Client: The target is an HTH bat-type domain-containing protein: MWVMKLSLDSKGQFLGRMAIRHHVSMTGYPLSYYKDGKWLYLVACGFMFGREKDKKAMLRDVKKQPEFVRMETKDDFAISVTRQPLFSEPVYDGRIIRLEPVIINHKEKRHIWHLASFDKKLLMNVLVFAKKYLGAELLKLKEEKISNISITRLLPELTKKQKHALEIAINNGYYDYPKKINMETLAKMMHISYSTYQAHLKKAEGKLLPSVYKEL

The starting nanobody is: EVQLVESGGGLVQPGGSLRLSCAASGRTKNIVIMAWYRQAPGKGRELVAGITIFGTPFYADSVKGRFTISRDNAKNTLYLQMNSLRPEDTAVYYCAAASMDKMWELLGEIAGYNYWGQGTLVTVSS

Predicted complex (target, then binder):
């Protein structure tokens, strides 16, 4: 399939403005859509990440907005119907799939879209539209085989140091059986102490492993 | 700047047909929706039909099945084919166009149309 990854300006998107205003990051997966009159209706689900007071304030604010149609929530999960002007229709073609949820980072103020289609032209139509109207930056466009699709994504954020520590451990066989490298050597590769490296790696593992286990 | 010029209005009997045209000129690259609005005497402007830059039409309930909107991208011209006309279709018909930024800000409401023609009168009477 053809695969495209975009970064878009969150200020141009309804939920992006809500995320920035209320300091709440979100994931959102477009489940379905329909057209009725001048509107495109989007049925989506997703998760909210932030302080409880900020999430409550955001939910109250969302319900007051003209884009809002309906929402059901349980804990940090929501299913919603929202609407937008019909000219956004190139984004919601049934021949385009999402490989993962839309990621809305309130600090970065960017939306991440990860799209695929057998028809490259449909992705090019999205790219042209998104660059002209949505402040898009192209991160990836290539043909590849897809091995997985994620409808929900509950991934904890790693610090740059935690991510780097984990990356070199993976790439150098630390998690292989038998292990191909030890922590002392990995710490030297990062130019930090053994104890500092171990802290980064253990914090990364402690964030990721419980999350991945919940997805099993 | 976008200029819109309507033509094709006139007097017609009930059950008759008219075709309205709207020629668009100027900086049309940012236009995402074009539409026809109408204003009957003593009433506000109301949506009749619209079309996205991708060719998807939408209609007010009162004109569905009778009116057809279309766009010629090569000529930059919007059309409204009006069939089975009724006395209540009597109005001044306006061509309107919406830029991206206004349409997102105002969610496709009439205020989101930032370019307007001067209108063409359609009278349906025996």
């Amino acid at each position: 399939m053809w695969v495209m990854k975009l970064s878009l300006d969150s200020k141009g998107q309804f939920l992006g403005r809500m995320a920035i205003r209320h300091h709440v990051s979100m994931t959102g997966y477009p489940l379905s859509y329909y057209k009725d009159g001048k509107w495109l209706y989007l049925v989506a689900c997703g998760f909210m990440f932030g302080r409880e007071k900020d999430k409550k304030a955001m939910l109250r604010d969302v319900k007051k907005q003209p884009e809002f149609v309906r929402m059901e929530t349980k804990d940090d999960f929501a299913i919603s119907v929202t609407r937008q002007p019909l000219f956004s229709e190139p984004v919601y073609d049934g021949r385009i799939i999402r490989l993962e949820p839309v990621i809305i980072n309130h600090k970065e103020k960017r939306h991440i879209w990860h799209l695929a289609s057998f028809d490259k032209k449909l992705l090019m139509n999205v790219l042209v539209f998104a660059k002209k109207y949505l402040g898009a930056e192209l991160l990836k466009l290539k043909e590849e085989k897809i091995s997985n699709i994620s409808i929900t994504r509950l991934l904890p954020e790693l610090t740059k140091k935690q991510k780097h520590a984990l990356e070199i451990a993976i790439n150098n066989g630390y998690y292989d059986y038998p292990k191909k490298i030890n922590m002392e050597t990995l710490a030297k590769m990062m130019h930090i102490s053994y104890s500092t490296y171990q802290a980064h790696l253990k914090k990364a593992e402690g964030k990721l492993l419980p999350s991945v286990y919940k997805e099993l | 700047e976008v200029q819109l010029v309507e033509s094709g209005g006139g007097l017609v009997q009930p059950g008759g047909s008219l075709r309205l045209s709207c020629a668009a000129s100027g900086r049309t690259k940012n236009i995402v929706i074009m539409a026809w609005y109408r204003q009957a005497p003593g009433k506000g402007r109301e949506l009749v039909a619209g079309i996205t830059i991708f060719g998807t039409p939408f209609y007010a309930d009162s004109v569905k099945g009778r009116f057809t909107i279309s766009r010629d991208n090569a000529k930059n011209t919007l059309y409204l084919q009006m069939n089975s006309l009724r006395p209540e279709d009597t109005a001044v018909y306006y061509c309107a166009a919406a830029s991206m930024d206004k349409m997102w800000e105002l969610l496709g409401e009439i205020a989101g149309y930032n370019y307007w023609g001067q209108g063409t009168l359609v009278t349906v009477s025996s």

Consultant: The structures here are computed rather than measured, so every effect on binding is a prediction too.

Client: Numbering sequentially along each chain, the binder's T56 rests against the target's L86 and E89 and hydrogen-bonds to E89. Does the T56→H mutant weaken or strengthen the association?

Consultant: It is predicted to weaken it, so the starting design remains the baseline. No reliable bound arrangement emerges. Histidine's ring may be unable to reproduce the short hydrogen bond that threonine offers the carboxylate.

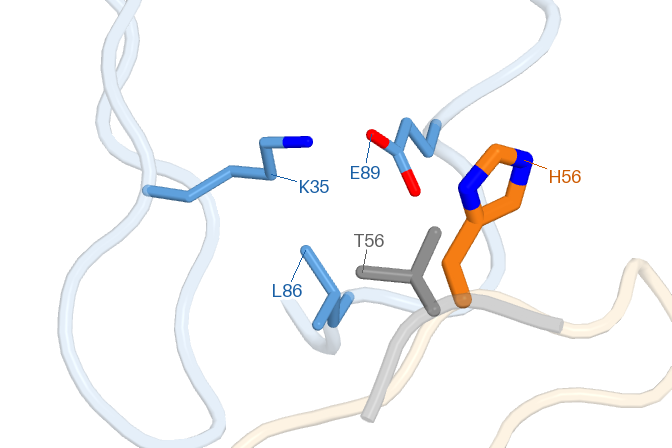
T56→H, with the old side chain in gray, the new one in orange, and target residues K35, L86 and E89 in blue. Dashes in these pictures mark polar contacts in a single prediction; some don't hold up in repeat predictions, and the text doesn't count them.

Client: The binder's I33 touches the target's F87, while its L107 lies against target residues W39, P66 and E67. What do I33→W and L107→F together do to the strength of the complex?

Consultant: They weaken the modelled complex, and neither is kept. The mutant's placement is uncertain. Both replacements add aromatic bulk and could crowd the interface, but their effects cannot be separated.

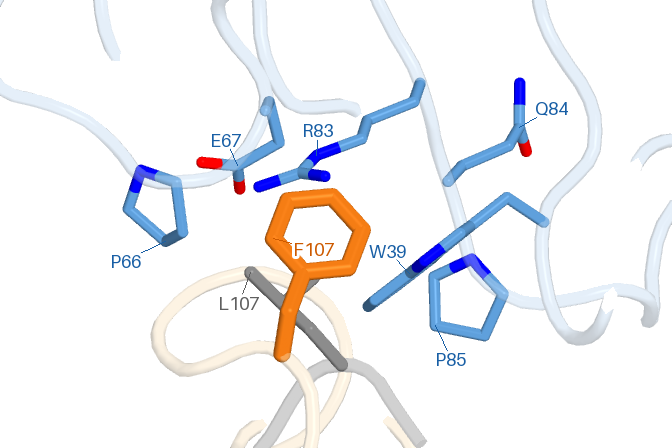
L107→F, shown with target residues including W39, P66 and E67.

Client: Back at T56, with its hydrogen bond to the target's E89, what's the binding outcome of T56→F?

Consultant: A predicted reduction, leaving the baseline unchanged. There is no dependable structure to inspect, but phenylalanine lacks the hydroxyl and would put a large nonpolar ring beside a charged group.

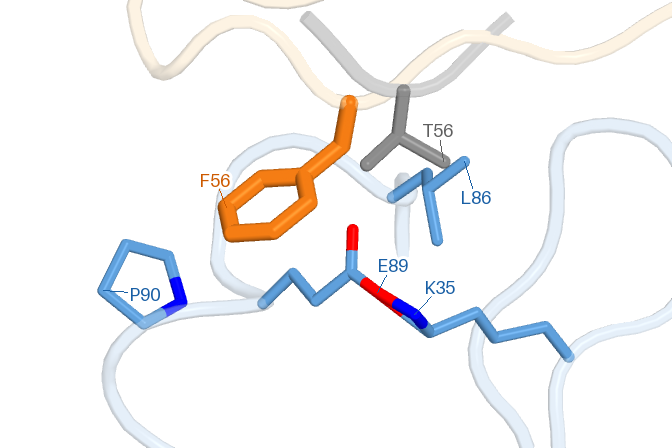
T56→F beside target residues K35, L86, E89 and P90.

Client: I33, in the binder's CDR1, makes a nonpolar contact with the target's F87. Does I33→E reduce binding?

Consultant: No, it increases predicted binding, and this mutant becomes the baseline. Glutamate only grazes F87, but the binder's I53 and F54 now meet that ring. Meanwhile its T52 and M103 lose contact with F87, and its E109 loses a salt bridge to the target's K38. The benefit may come from letting CDR2 settle differently around F87.

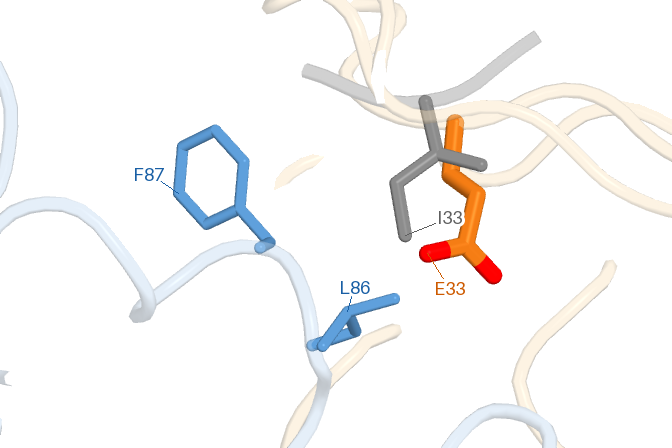
I33→E with target residues L86 and F87.

Client: Next door, the binder's V32 sits against the target's F87 and Y133. Does V32→F weaken or strengthen the association?

Consultant: It weakens it greatly in the prediction, so valine stays. The binder has no convincing placement. A small branched side chain probably fits against those two rings where a third ring cannot.

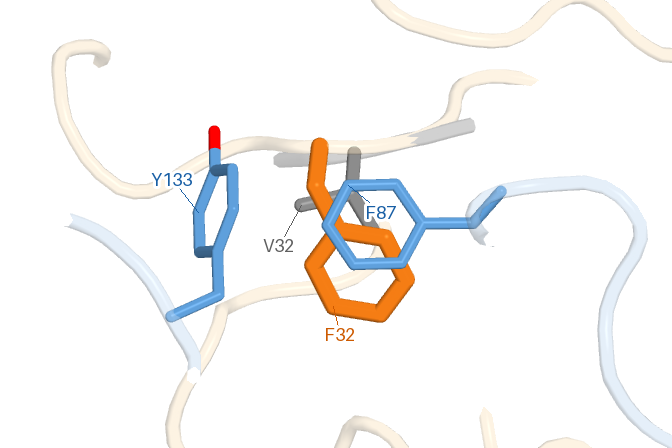
V32→F near target residues F87 and Y133.

Client: Take V32 again, beside the target's F87 and Y133, along with T56, beside its L86 and E89. What do V32→I and T56→D do to the strength of the complex?

Consultant: They are expected to weaken it severely, and both are dropped. No trustworthy complex results. Aspartate could repel E89, and isoleucine's extra carbon could crowd the aromatic pair, but either might be responsible.

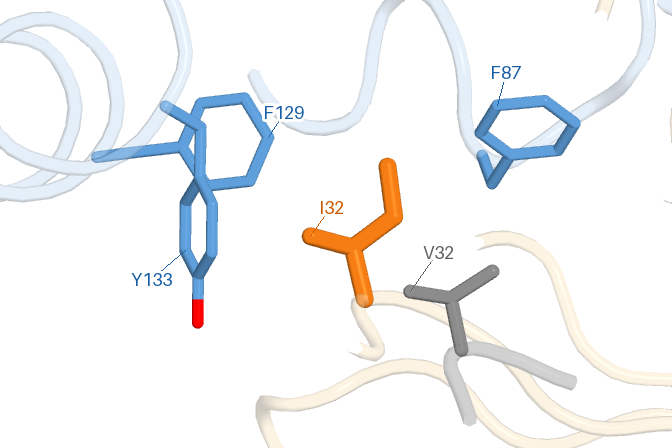
V32→I with target residues F87, F129 and Y133.

Client: The baseline's E33 makes only glancing contact with the target's F87. What's the binding outcome of E33→L?

Consultant: A large computed reduction, so E33 is retained. The mutant cannot be positioned with confidence. Leucine looks like a natural partner for phenylalanine, yet both it and isoleucine trail glutamate, suggesting that this position favors a polar or charged group.

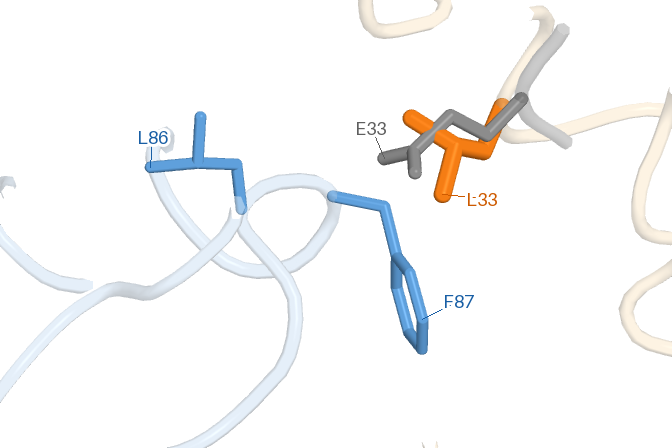
E33→L alongside target residues L86 and F87.

Client: L106, in the binder's CDR3, has no consistent contact with the target. Does L106→I reduce binding?

Consultant: No, predicted binding holds at about the same level, and the baseline keeps leucine. Isoleucine reaches the target's P85, and the binder's F54 picks up the target's E89. Added contacts evidently need not bring a net gain.

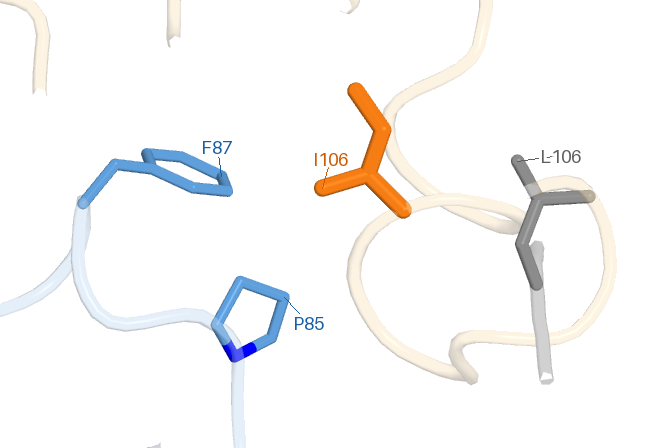
L106→I near target residues P85 and F87, with the old binder superimposed on the new pose.

Client: In CDR2, the binder's F54 nestles against the target's F87, P90 and F129. Does F54→I weaken or strengthen the association?

Consultant: It sharply weakens the modelled association, so F54 stays. The bound geometry is unresolved. Isoleucine is still hydrophobic, but it probably lacks the reach and flat face needed to span those three residues.

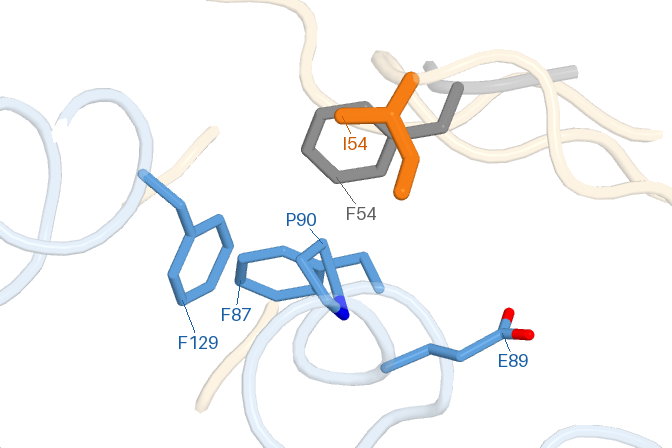
F54→I among target residues F87, E89, P90 and F129.

Client: The binder's T56 still touches the target's L86 and hydrogen-bonds to E89. What does T56→Y, which also carries a hydroxyl, do to the strength of the complex?

Consultant: It weakens it considerably, by prediction, and is not adopted. No clear binding mode appears. Tyrosine holds its hydroxyl at the far end of a ring, presumably too distant to stand in for threonine's.

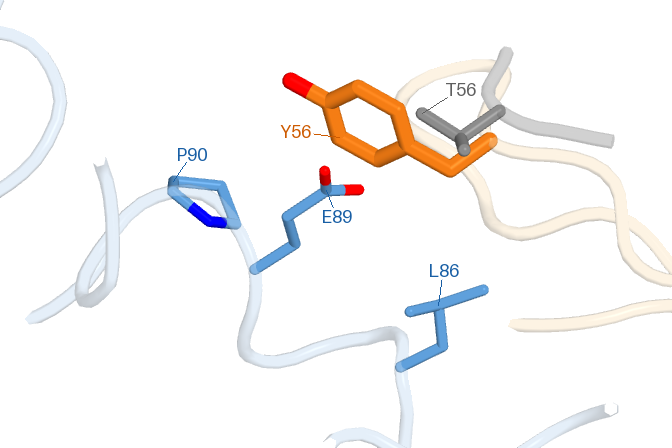
T56→Y next to target residues L86, E89 and P90.

Client: And at that same contact with the target's L86 and E89, what's the binding outcome of T56→I?

Consultant: A predicted reduction, so threonine remains. Isoleucine, branched like threonine, still lies against L86 and E89, but the hydrogen bond is gone. Together with the other replacements here, this suggests that both compact shape and a well-placed hydroxyl matter.

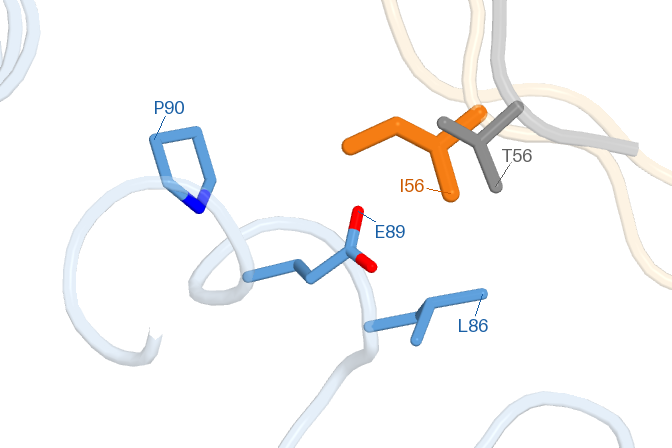
T56→I with target residues L86, E89 and P90.

Client: The binder's E109, in CDR3, now just brushes the target's K38. Does E109→N reduce binding?

Consultant: Yes, computed binding falls steeply, and E109 is kept. The mutant has no reliable placement. So light a contact doesn't explain so large a loss, although removing a negative charge near lysine could cost a longer-range attraction.

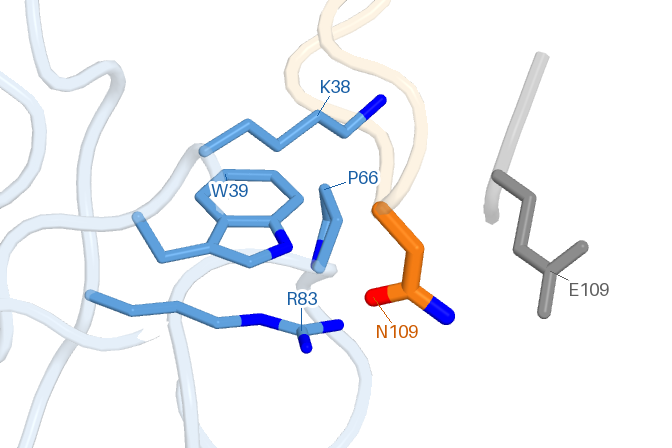
E109→N superimposed on the earlier design's pose, with target residues K38, W39, P66 and R83.

Client: F58, in the binder's CDR2, covers the target's G37, K38 and L86. Does F58→E weaken or strengthen the association?

Consultant: It is predicted to weaken it drastically, so the baseline stands. No credible arrangement shows whether glutamate could pair with K38. The ring likely supplies a broad nonpolar surface for glycine, leucine and the lysine's carbon chain, which a carboxylate cannot replace.

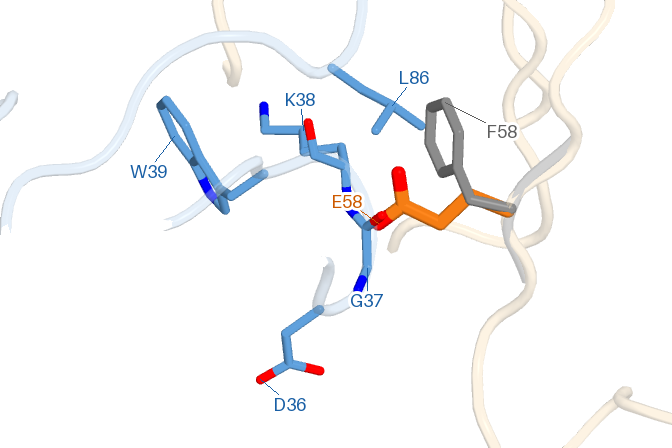
F58→E overlaid on the earlier design's pose, with target residues including G37, K38 and L86.

Client: Returning to the binder's E33 and its faint contact with the target's F87, what does E33→M do to the strength of the complex?

Consultant: It weakens the predicted complex, and glutamate stays. Methionine settles against F87, while the binder's I53 and F54 lose their contacts with it. That resembles the arrangement with I33, so a hydrophobic residue here may compete with CDR2 for the same ring.

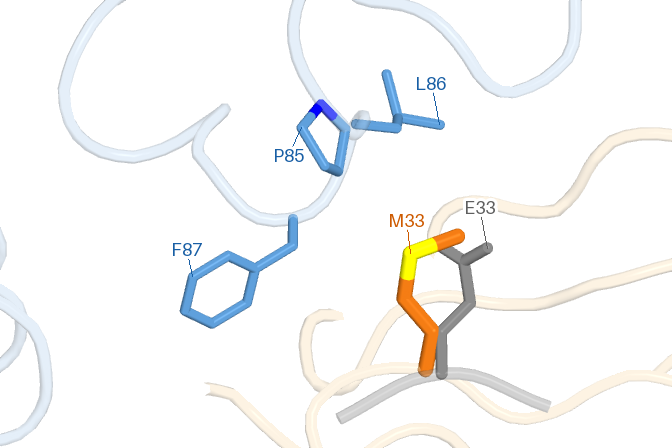
E33→M beside target residues P85, L86 and F87.

Client: In CDR3, the binder's M103 touches the target's P85, and its A111 makes a backbone hydrogen bond to the target's K38. What's the binding outcome of M103→I with A111→G?

Consultant: A predicted improvement, and both enter the baseline. I103 contacts F87 as well as P85, while G111 has no lasting target contact. The binder's W104 gains the target's S88 and L134, and its M100 loses F87. Isoleucine may fit this patch more snugly, or glycine may let the loop adjust, but neither can be credited alone.

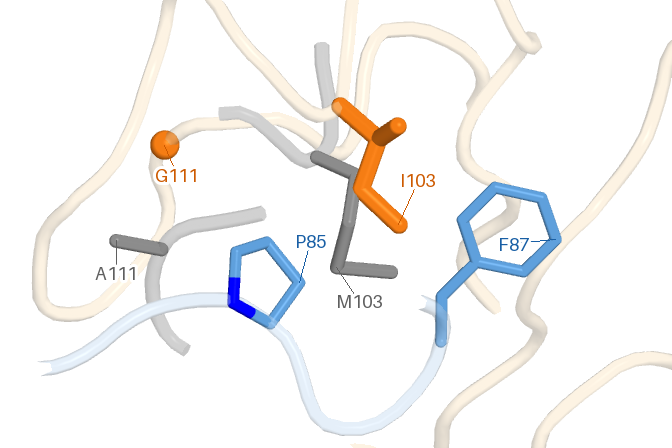
M103→I and A111→G, shown with target residues P85 and F87.

Client: That leaves the binder's M100 resting against the target's Y133. Does M100→A reduce binding?

Consultant: No, expected binding increases, and the replacement is carried forward. Alanine still touches Y133, and the binder's T52 gains a hydrogen bond to the target's E89. A methyl group seems sufficient here, and shedding the long, flexible side chain may help the rest of the binder seat itself.

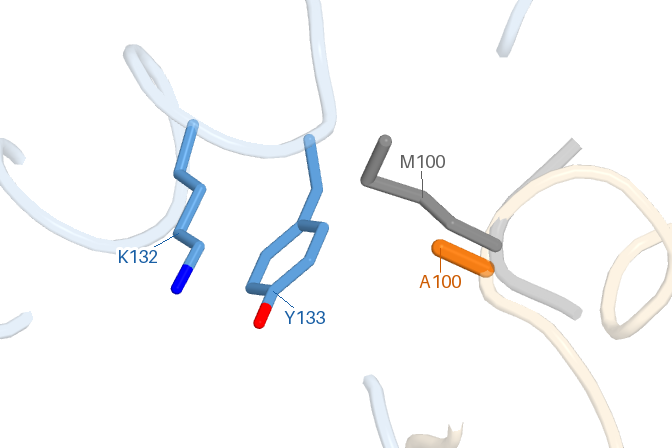
M100→A near target residues K132 and Y133.

Client: Which design ranks best overall?

Consultant: The one carrying I33→E, M100→A, M103→I and A111→G. Its predicted binding is far better than the start's, and its interface is modelled with confidence.

Its sequence is: EVQLVESGGGLVQPGGSLRLSCAASGRTKNIVEMAWYRQAPGKGRELVAGITIFGTPFYADSVKGRFTISRDNAKNTLYLQMNSLRPEDTAVYYCAAASADKIWELLGEIGGYNYWGQGTLVTVSS

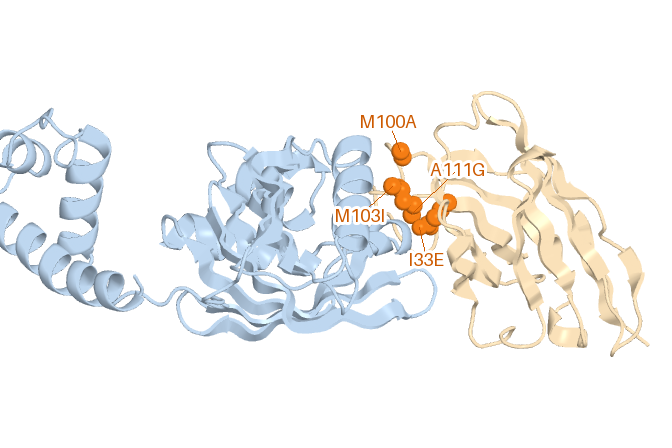
The whole final complex, with the target in pale blue, the binder in pale orange, and side chains that differ from the start as orange spheres.

Client: What does this target want from a binder?

Consultant: The predictions favor close nonpolar packing around the target's F87, supplied by the binder's V32, I53, F54, I103 and W104. The aromatic F54 and W104 also reach the target's F129, while the small V32 and A100 suit its Y133. At binder position 33, glutamate beats every hydrophobic residue tried, and in the final model it hydrogen-bonds to F87's backbone.

The target's E89 favors short hydroxyl-bearing partners, the binder's T52 and T56. Its K38 is met by the binder's F58 ring, framework L47, and hydrogen bonds from framework Y37 and the backbone of E109. The binder's L106 ends up covering the target's W39, P66, E67 and P85, although isoleucine fares about equally there in an earlier baseline.

The predictions argue against a ring at binder position 32, nonpolar side chains at 33, extra bulk or a lost hydroxyl at 56, and giving up the aromatics at 54 and 58 or the glutamate at 109. They favor side chains sized to their sites, with polar groups kept where the target offers a partner.